Researcher: The target is the purine-binding chemotaxis protein CheW from Myxococcaceae: MMNAGTQVRAEPYLHFVVGGEHYAAPSARVAEVVPEAHVEPVRDAPPHVRGVLVQEGHPVPVVDLSRLLGQALRTVKARPTVVVAQVQCCGEPLRLGLAVDGVGGPLELSSRDVVPAPSFGAAVPVDFLVGMGRHGEGLVLLMDVERVLSEPQLHTALKLVSGSGPSHRS

The starting minibinder is: MRVEIEVGRNPRGRVEYVNVKVDGWTFLIAVRVERRRGRRVYRYNVLTWTPDKRAIRKRDAPPEYLRVVEEVIEALRRESQ

Here is the predicted structure of the unmutated complex.
């Protein structure tokens, strides 16, 4: 039954886990999920830059979301799950890999499932977490993947993986 | 083969996603619109889950199901400009 005036439409989100906490981002911002990814370290990378994932011949910088979320240091997996997001840098579309602990099943959220940003107050100190969504009996933190890195940070990560190659420019 | 298709549109009627379920598999086609030199460019990102809800790479899904997904993407391309 369709009721165009009052129906709240569910939208698809990608559910993922970092440090035991549950997050979601709109699926429209996700190009791919790569389980057990091979991420090659890059020399002189900032602490939040894990390395590079080669995707169909193209280098994609990978960041550790746990570090950007301010989580306690822990042993990182050698082959993490990487969520490949599509973001903008300097007006150009780019891919950014987000290292996560795991990806959940399909998730749909409607506006009724979302708690607006004012309800977060001082509880979430990072500006790329923009709300909460209800999922079953639990909550997920809503992430704006376009804000995970600033434009200068994106530019730096791109140069590390695109311009120098890991072993040829020391 | 049992195929279920759900199309999600924005309020202006443009397709934002197509959820394709084939024999318990889920393929979520997300439509992303970019502008290049004043023209719309459409991208179709595909997220893939097994019947037991594990996310995998699209290319690791059964080829016969990927053909269905490709037909849906081709239909979407014909409807956009």
């Amino acid at each position: 039954m369709m009721n165009a005036g009052t129906q709240v439409r569910a939208e698809p989100y990608l559910h993922f886990v970092v440090g035991g906490e549950h997050y979601a981002a709109p699926s429209a911002r996700v190009a791919e999920v790569v389980p057990e990814a091979h991420v090659e370290p890059v020399r002189d990378a900032p602490p939040h830059v894990r390395g590079v994932l080669v995707q169909e011949g193209h280098p994609v910088p990978v960041v550790d979301l746990s570090r950007l979320l301010g989580q306690a240091l822990r042993t990182v997996k050698a082959r993490p799950t990487v969520v490949v997001a599509q973001v903008q840098c300097c007006g150009e579309p780019l891919r950014l890999g987000l290292a996560v602990d795991g990806v959940g099943g399909p998730l749909e959220l409607s506006s009724r499932d979302v708690v607006p940003a004012p309800s977060f107050g001082a509880a979430v100190p990072v500006d790329f977490l923009v709300g909460m969504g209800r999922h079953g009996e639990g909550l997920v933190l809503l992430m704006d993947v376009e804000r995970v890195l600033s434009e200068p940070q994106l530019h730096t990560a791109l140069k590390l993986v695109s311009g120098s190659g890991p072993s040829h420019r020391s | 083969m049992r195929v279920e298709i759900e199309v999600g549109r924005n309020p202006r009627g443009r397709v934002e996603y197509v959820n394709v379920k084939v024999d318990g598999w889920t393929f979520l086609i997300a439509v992303r619109v970019e502008r290049r030199r004043g023209r719309r460019v459409y991208r179709y990102n595909v997220l893939t889950w097994t019947p037991d809800k594990r996310a995998i790479r699209k290319r690791d899904a059964p080829p016969e199901y990927l053909r269905v997904v490709e037909e849906v993407i081709e239909a979407l391309r014909r409807e956009s400009q």

Where do they meet?

Modeller: Mainly along target residues R9 to L14, S27 to V34 and V103 to E108, with Q86 and P93 also involved. Every structure and every gain, loss or tie here is a computed estimate, not a measurement.

Researcher: The first step is E34->Y, in the binder's third strand, where the glutamate rests on target P93. Does binding get better or worse?

Modeller: Worse, most likely. The variant has no reliably predicted placement, so contacts can't explain why. The starting design remains the current lead.

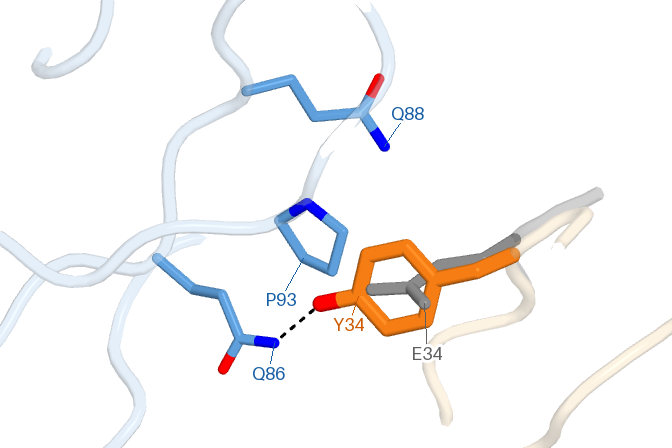
E34->Y near target Q86, Q88 and P93, with the old side chain gray, the new one orange and target residues blue. These views use one predicted model apiece and draw its polar contacts as dashes; the discussion ignores those that don't recur across predictions.

Researcher: Binder L47, in the fourth strand, lies against target V30 and E32. With L47->F, is binding up, down or flat?

Modeller: Predicted sharply down, and the docking becomes uncertain. The ring may be too bulky for a space that suits leucine.

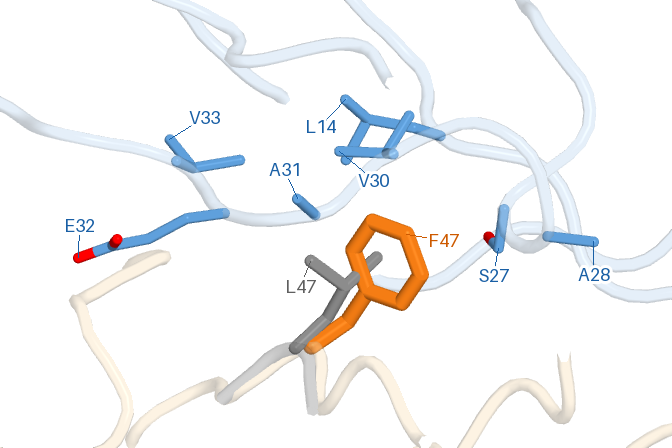
L47->F laid onto the earlier design's pose, near target L14, V30 and E32.

Researcher: Binder loop residue N10 grazes target R9. Can N10->Q out-bind the current lead?

Modeller: Yes, it's predicted to, and it becomes the current lead. Glutamine brushes target R9 and E11, while binder R36 settles against target P93. The longer reach may help, though such light contacts explain little.

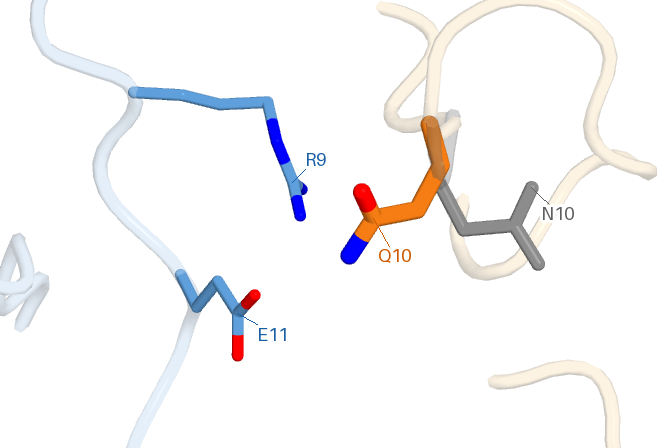
N10->Q beside target R9 and E11.

Researcher: Binder K53, in a loop, leans on target P106. Would K53->H make the complex more or less stable?

Modeller: Less stable, by prediction. Histidine makes no lasting contact, perhaps because its ring can't lie along the proline as a flexible chain can.

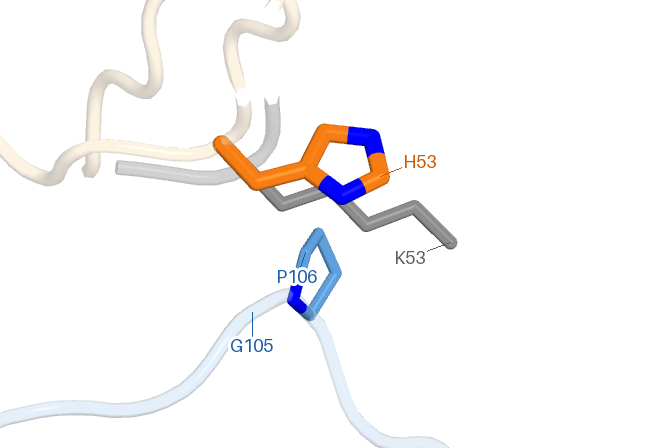
K53->H near target G105 and P106.

Researcher: Binder R32, in the third strand, presses against target R29 despite their shared positive charge. What would you anticipate from R32->D?

Modeller: Essentially no predicted change. Aspartate forms a salt bridge with R29, but binder R36 leaves target P93 and binder N45 loses its hydrogen bond to target Q86. These may cancel out, and R32 stays.

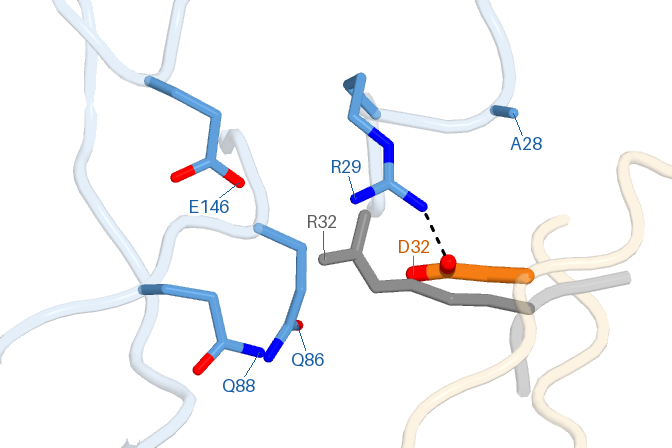
R32->D with target A28, R29, Q86, Q88 and E146.

Researcher: Binder E6, in the first strand, sits near another acid, target E108. Is E6->T better or worse?

Modeller: Much worse, most likely, with no dependable model of the complex. Removing an apparent repulsion isn't enough, so the glutamate may serve some other purpose.

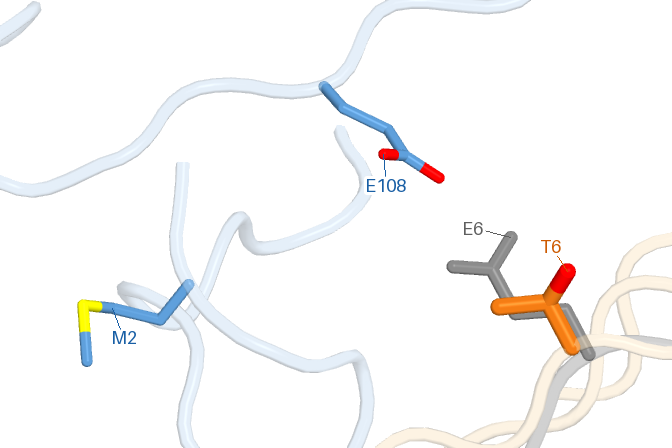
E6->T near target M2 and E108.

Researcher: Binder V46, in the fourth strand, only skims target A31. Up, down or flat for V46->L?

Modeller: Far down in the prediction, and the binder's position is unresolved. Valine's branching near the backbone suits strands, so it may be supporting the binder's own sheet.

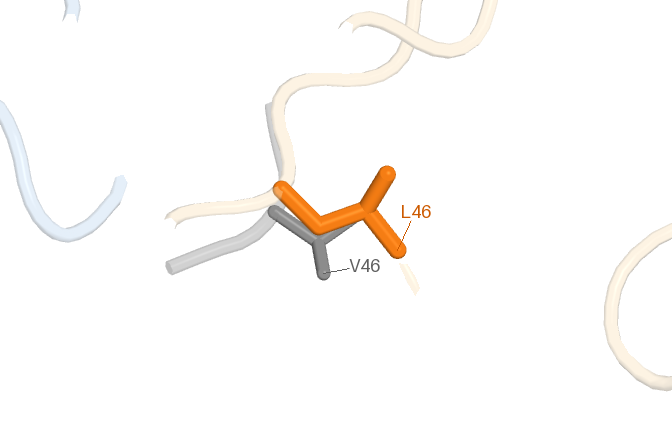
V46->L, with no target residue close enough to draw.

Researcher: Binder L28, in the third strand, sits on target P12. Can L28->R beat the current lead?

Modeller: No, it's a predicted tie, so leucine stays. Arginine touches target P12 and P106 and hydrogen-bonds to S27 and the backbones of Y13 and L107. Binder N19 also gains a hydrogen bond to target E108. The cost of stripping water from a charged group may offset all that.

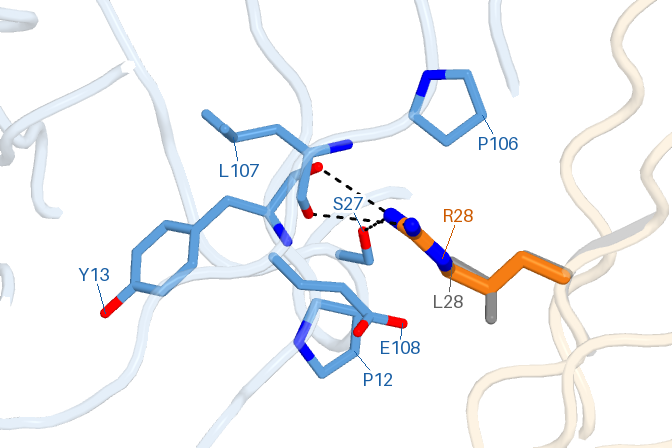
L28->R among target P12, Y13, S27, P106, L107 and E108.

Researcher: Binder Q10 lightly touches target R9 and E11. More or less stable with Q10->D?

Modeller: Much less stable, as modelled, with no clear binding arrangement. Aspartate resembles the original asparagine in size, so its charge is the suspect, possibly repelling target E11.

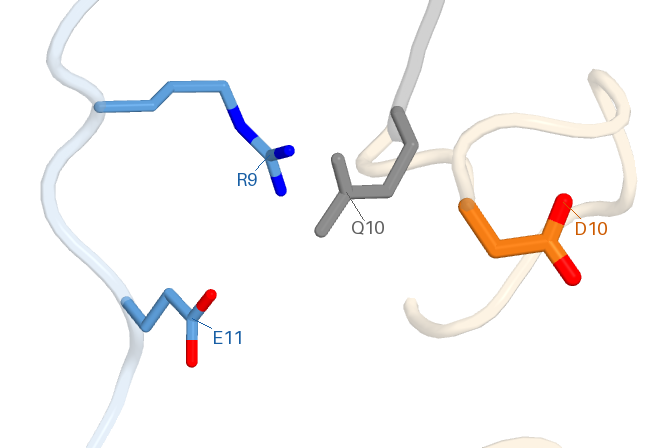
Q10->D beside target R9 and E11.

Researcher: Binder E34 still rests on target P93. What do you anticipate from E34->Y, now with Q10 present?

Modeller: A predicted improvement, giving a new current lead with Q10 and Y34. The tyrosine holds no consistent contact here, and binder R32 and R36 stop resting on target R29 and P93, so contacts don't explain the gain. This swap lost in the starting design, which suggests its effect depends on the surrounding sequence.

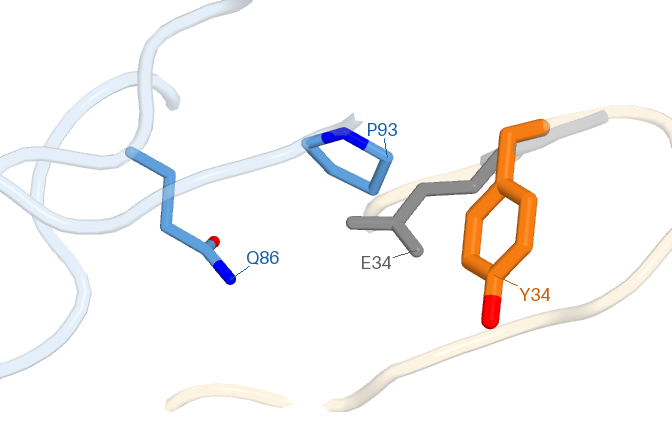
E34->Y near target Q86 and P93.

Researcher: Binder A30, in the third strand, just reaches target S27 and A28. Better or worse with A30->N?

Modeller: Much better, most likely, and N30 joins the current lead. Asparagine fits against both residues and hydrogen-bonds to the backbone of S27. It probably fills space that alanine leaves empty while giving its amide a partner.

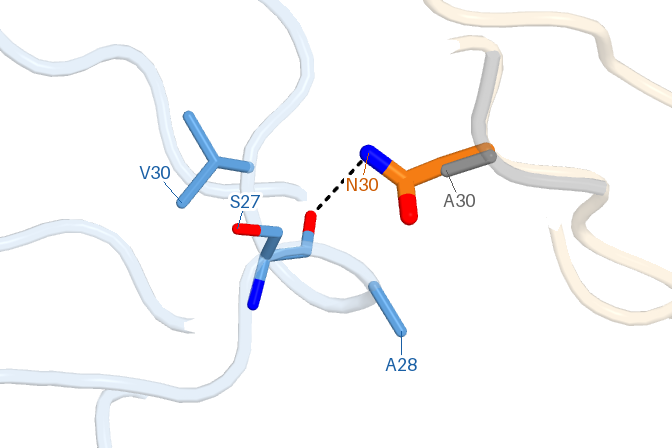
A30->N with target S27, A28 and V30.

Researcher: Binder loop residue R57 forms a salt bridge with target E32. Up, down or flat for R57->Y?

Modeller: Steeply down, by prediction. Tyrosine lies against target E32 and V34, but that apparently can't replace the charge pairing.

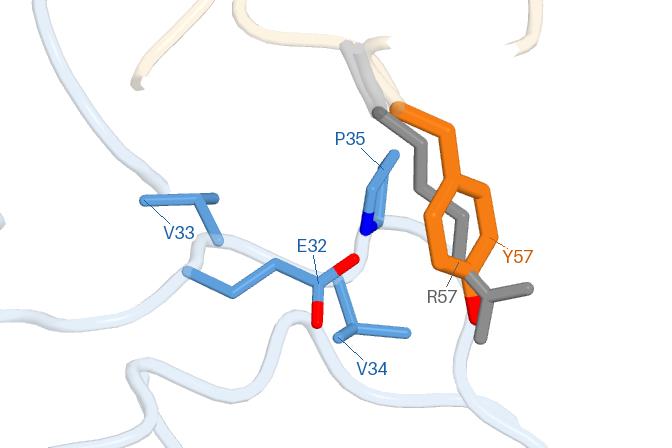
R57->Y beside target E32, V33, V34 and P35.

Researcher: Binder K53 now only brushes target G104, G105 and P106. Can K53->E out-bind the current lead?

Modeller: No, they're expected to tie, and lysine stays. Glutamate rests on P106. Considering histidine's earlier result, a flexible chain seems to matter more here than the sign of its charge.

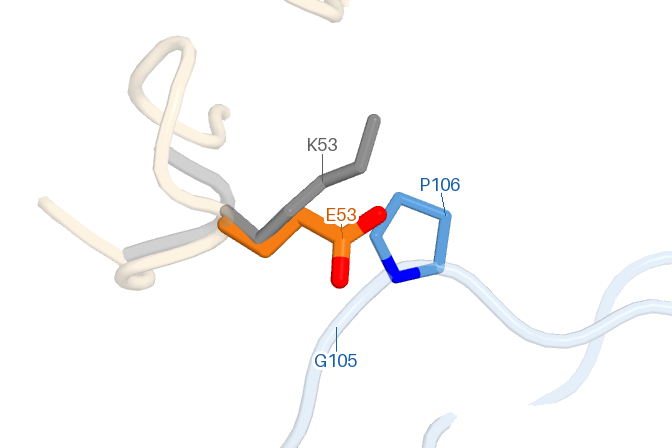
K53->E near target G105 and P106.

Researcher: Binder R35, in the third strand, has no persistent target contact. More or less stable with R35->M?

Modeller: About equally stable in the model, so it isn't adopted. Methionine doesn't engage the target either, which probably explains the indifference.

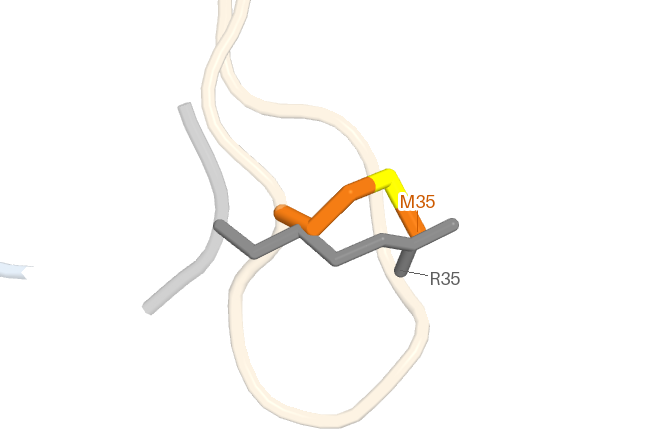
R35->M, with no target residue close enough to draw.

Researcher: Binder I56, in a loop, grazes target V33 and P35. What would you anticipate from I56->L?

Modeller: A large predicted decline, with the placement left in doubt. Leucine is equally large and similarly oily, so shape may matter, perhaps for positioning neighbouring binder R57.

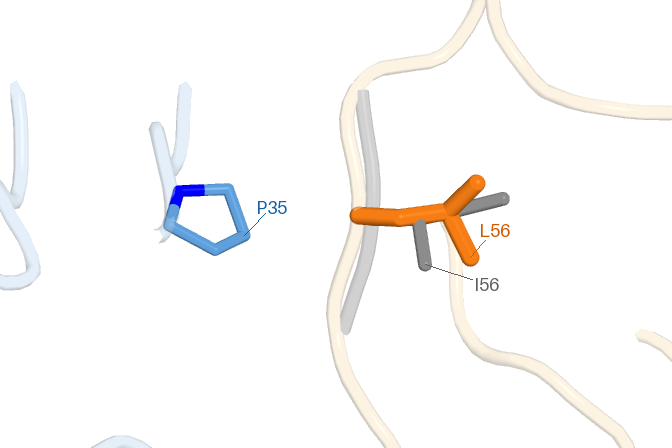
I56->L near target P35.

Researcher: Binder R36, in the third strand, makes slight contact with target E92. Better or worse with R36->L?

Modeller: Most likely neither, and the current lead stands. Leucine skims E92 just as lightly, suggesting the positive charge contributes little.

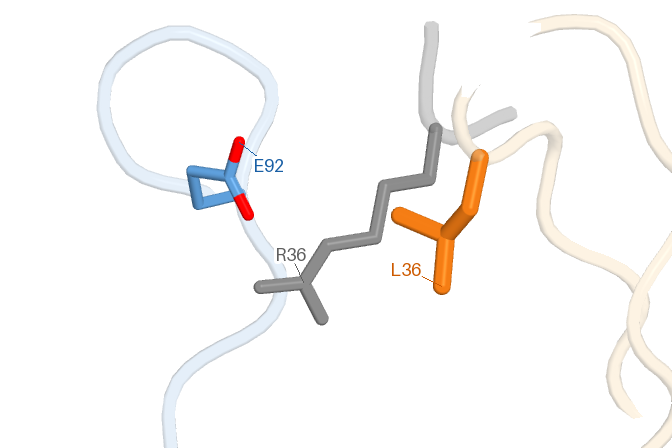
R36->L near target E92.

Researcher: Back at binder I56, at the edge of target V33 and P35: up, down or flat for I56->S?

Modeller: Predicted well down, again without a trustworthy docking. Small, polar serine fares poorly just as leucine does, so the loop may need isoleucine's particular shape and bulk.

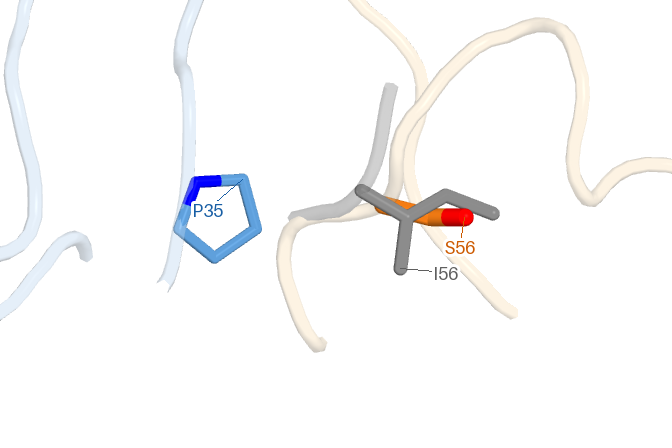
I56->S laid onto the earlier design's pose, near target P35.

Researcher: Binder V46 still has just its faint contact with target A31. Can V46->M beat the current lead?

Modeller: No, it's predicted to fall short. Methionine keeps that touch, but binder W49 loses contact with target L14. Like leucine, it is longer than valine and lacks branching next to the backbone, so it may disturb the strand that carries W49.

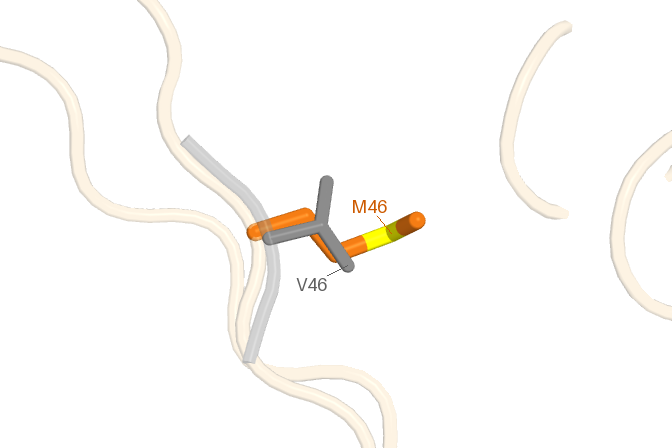
V46->M, with no target residue close enough to draw.

Researcher: Which design comes out best overall?

Modeller: The one with N10->Q/A30->N/E34->Y, predicted to bind far better than the start, with a confidently modelled interface: MRVEIEVGRQPRGRVEYVNVKVDGWTFLINVRVYRRRGRRVYRYNVLTWTPDKRAIRKRDAPPEYLRVVEEVIEALRRESQ

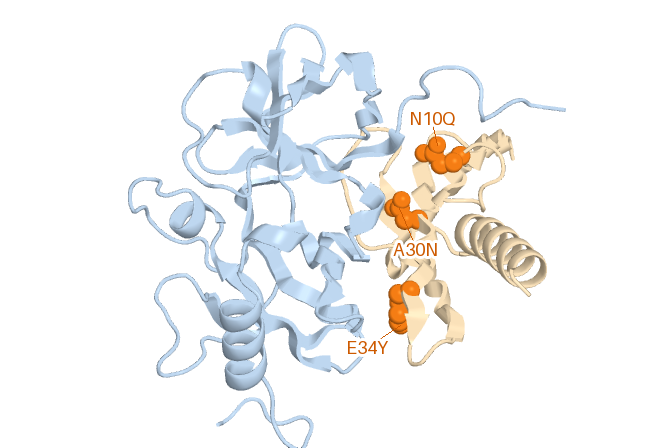
The final complex, with the target pale blue, the binder pale orange and side chains that differ from the start as orange spheres.

Researcher: So what does this target want from a binder?

Modeller: The predictions favor a sheet with nonpolar contacts and well-placed polar anchors. Binder Y17 and L28 cover target P12, L47 fits against target V30 and E32, and W49 spans target L14, G105 and P106. Binder Y17 and W49 also hydrogen-bond to the backbones of target A10 and G104, and binder N45 to target Q86, though those three positions go unvaried.

The clearest predicted gain is a small amide at binder position 30, bonding to the backbone of target S27. A positive side chain is favored at 57, facing target E32. So is glutamate at 6, which pairs with target R9 in the final model. Neutral glutamine suits position 10, and with it present, tyrosine suits 34, finally resting on target P93.

The predictions argue against a ring at binder position 47, 53 or 57, aspartate at 10, and replacing V46 or I56, even though those two hardly meet the target. Extra hydrogen bonds at 28, charge reversal at 32 or 53, and nonpolar swaps at 35 or 36 bring no expected gain.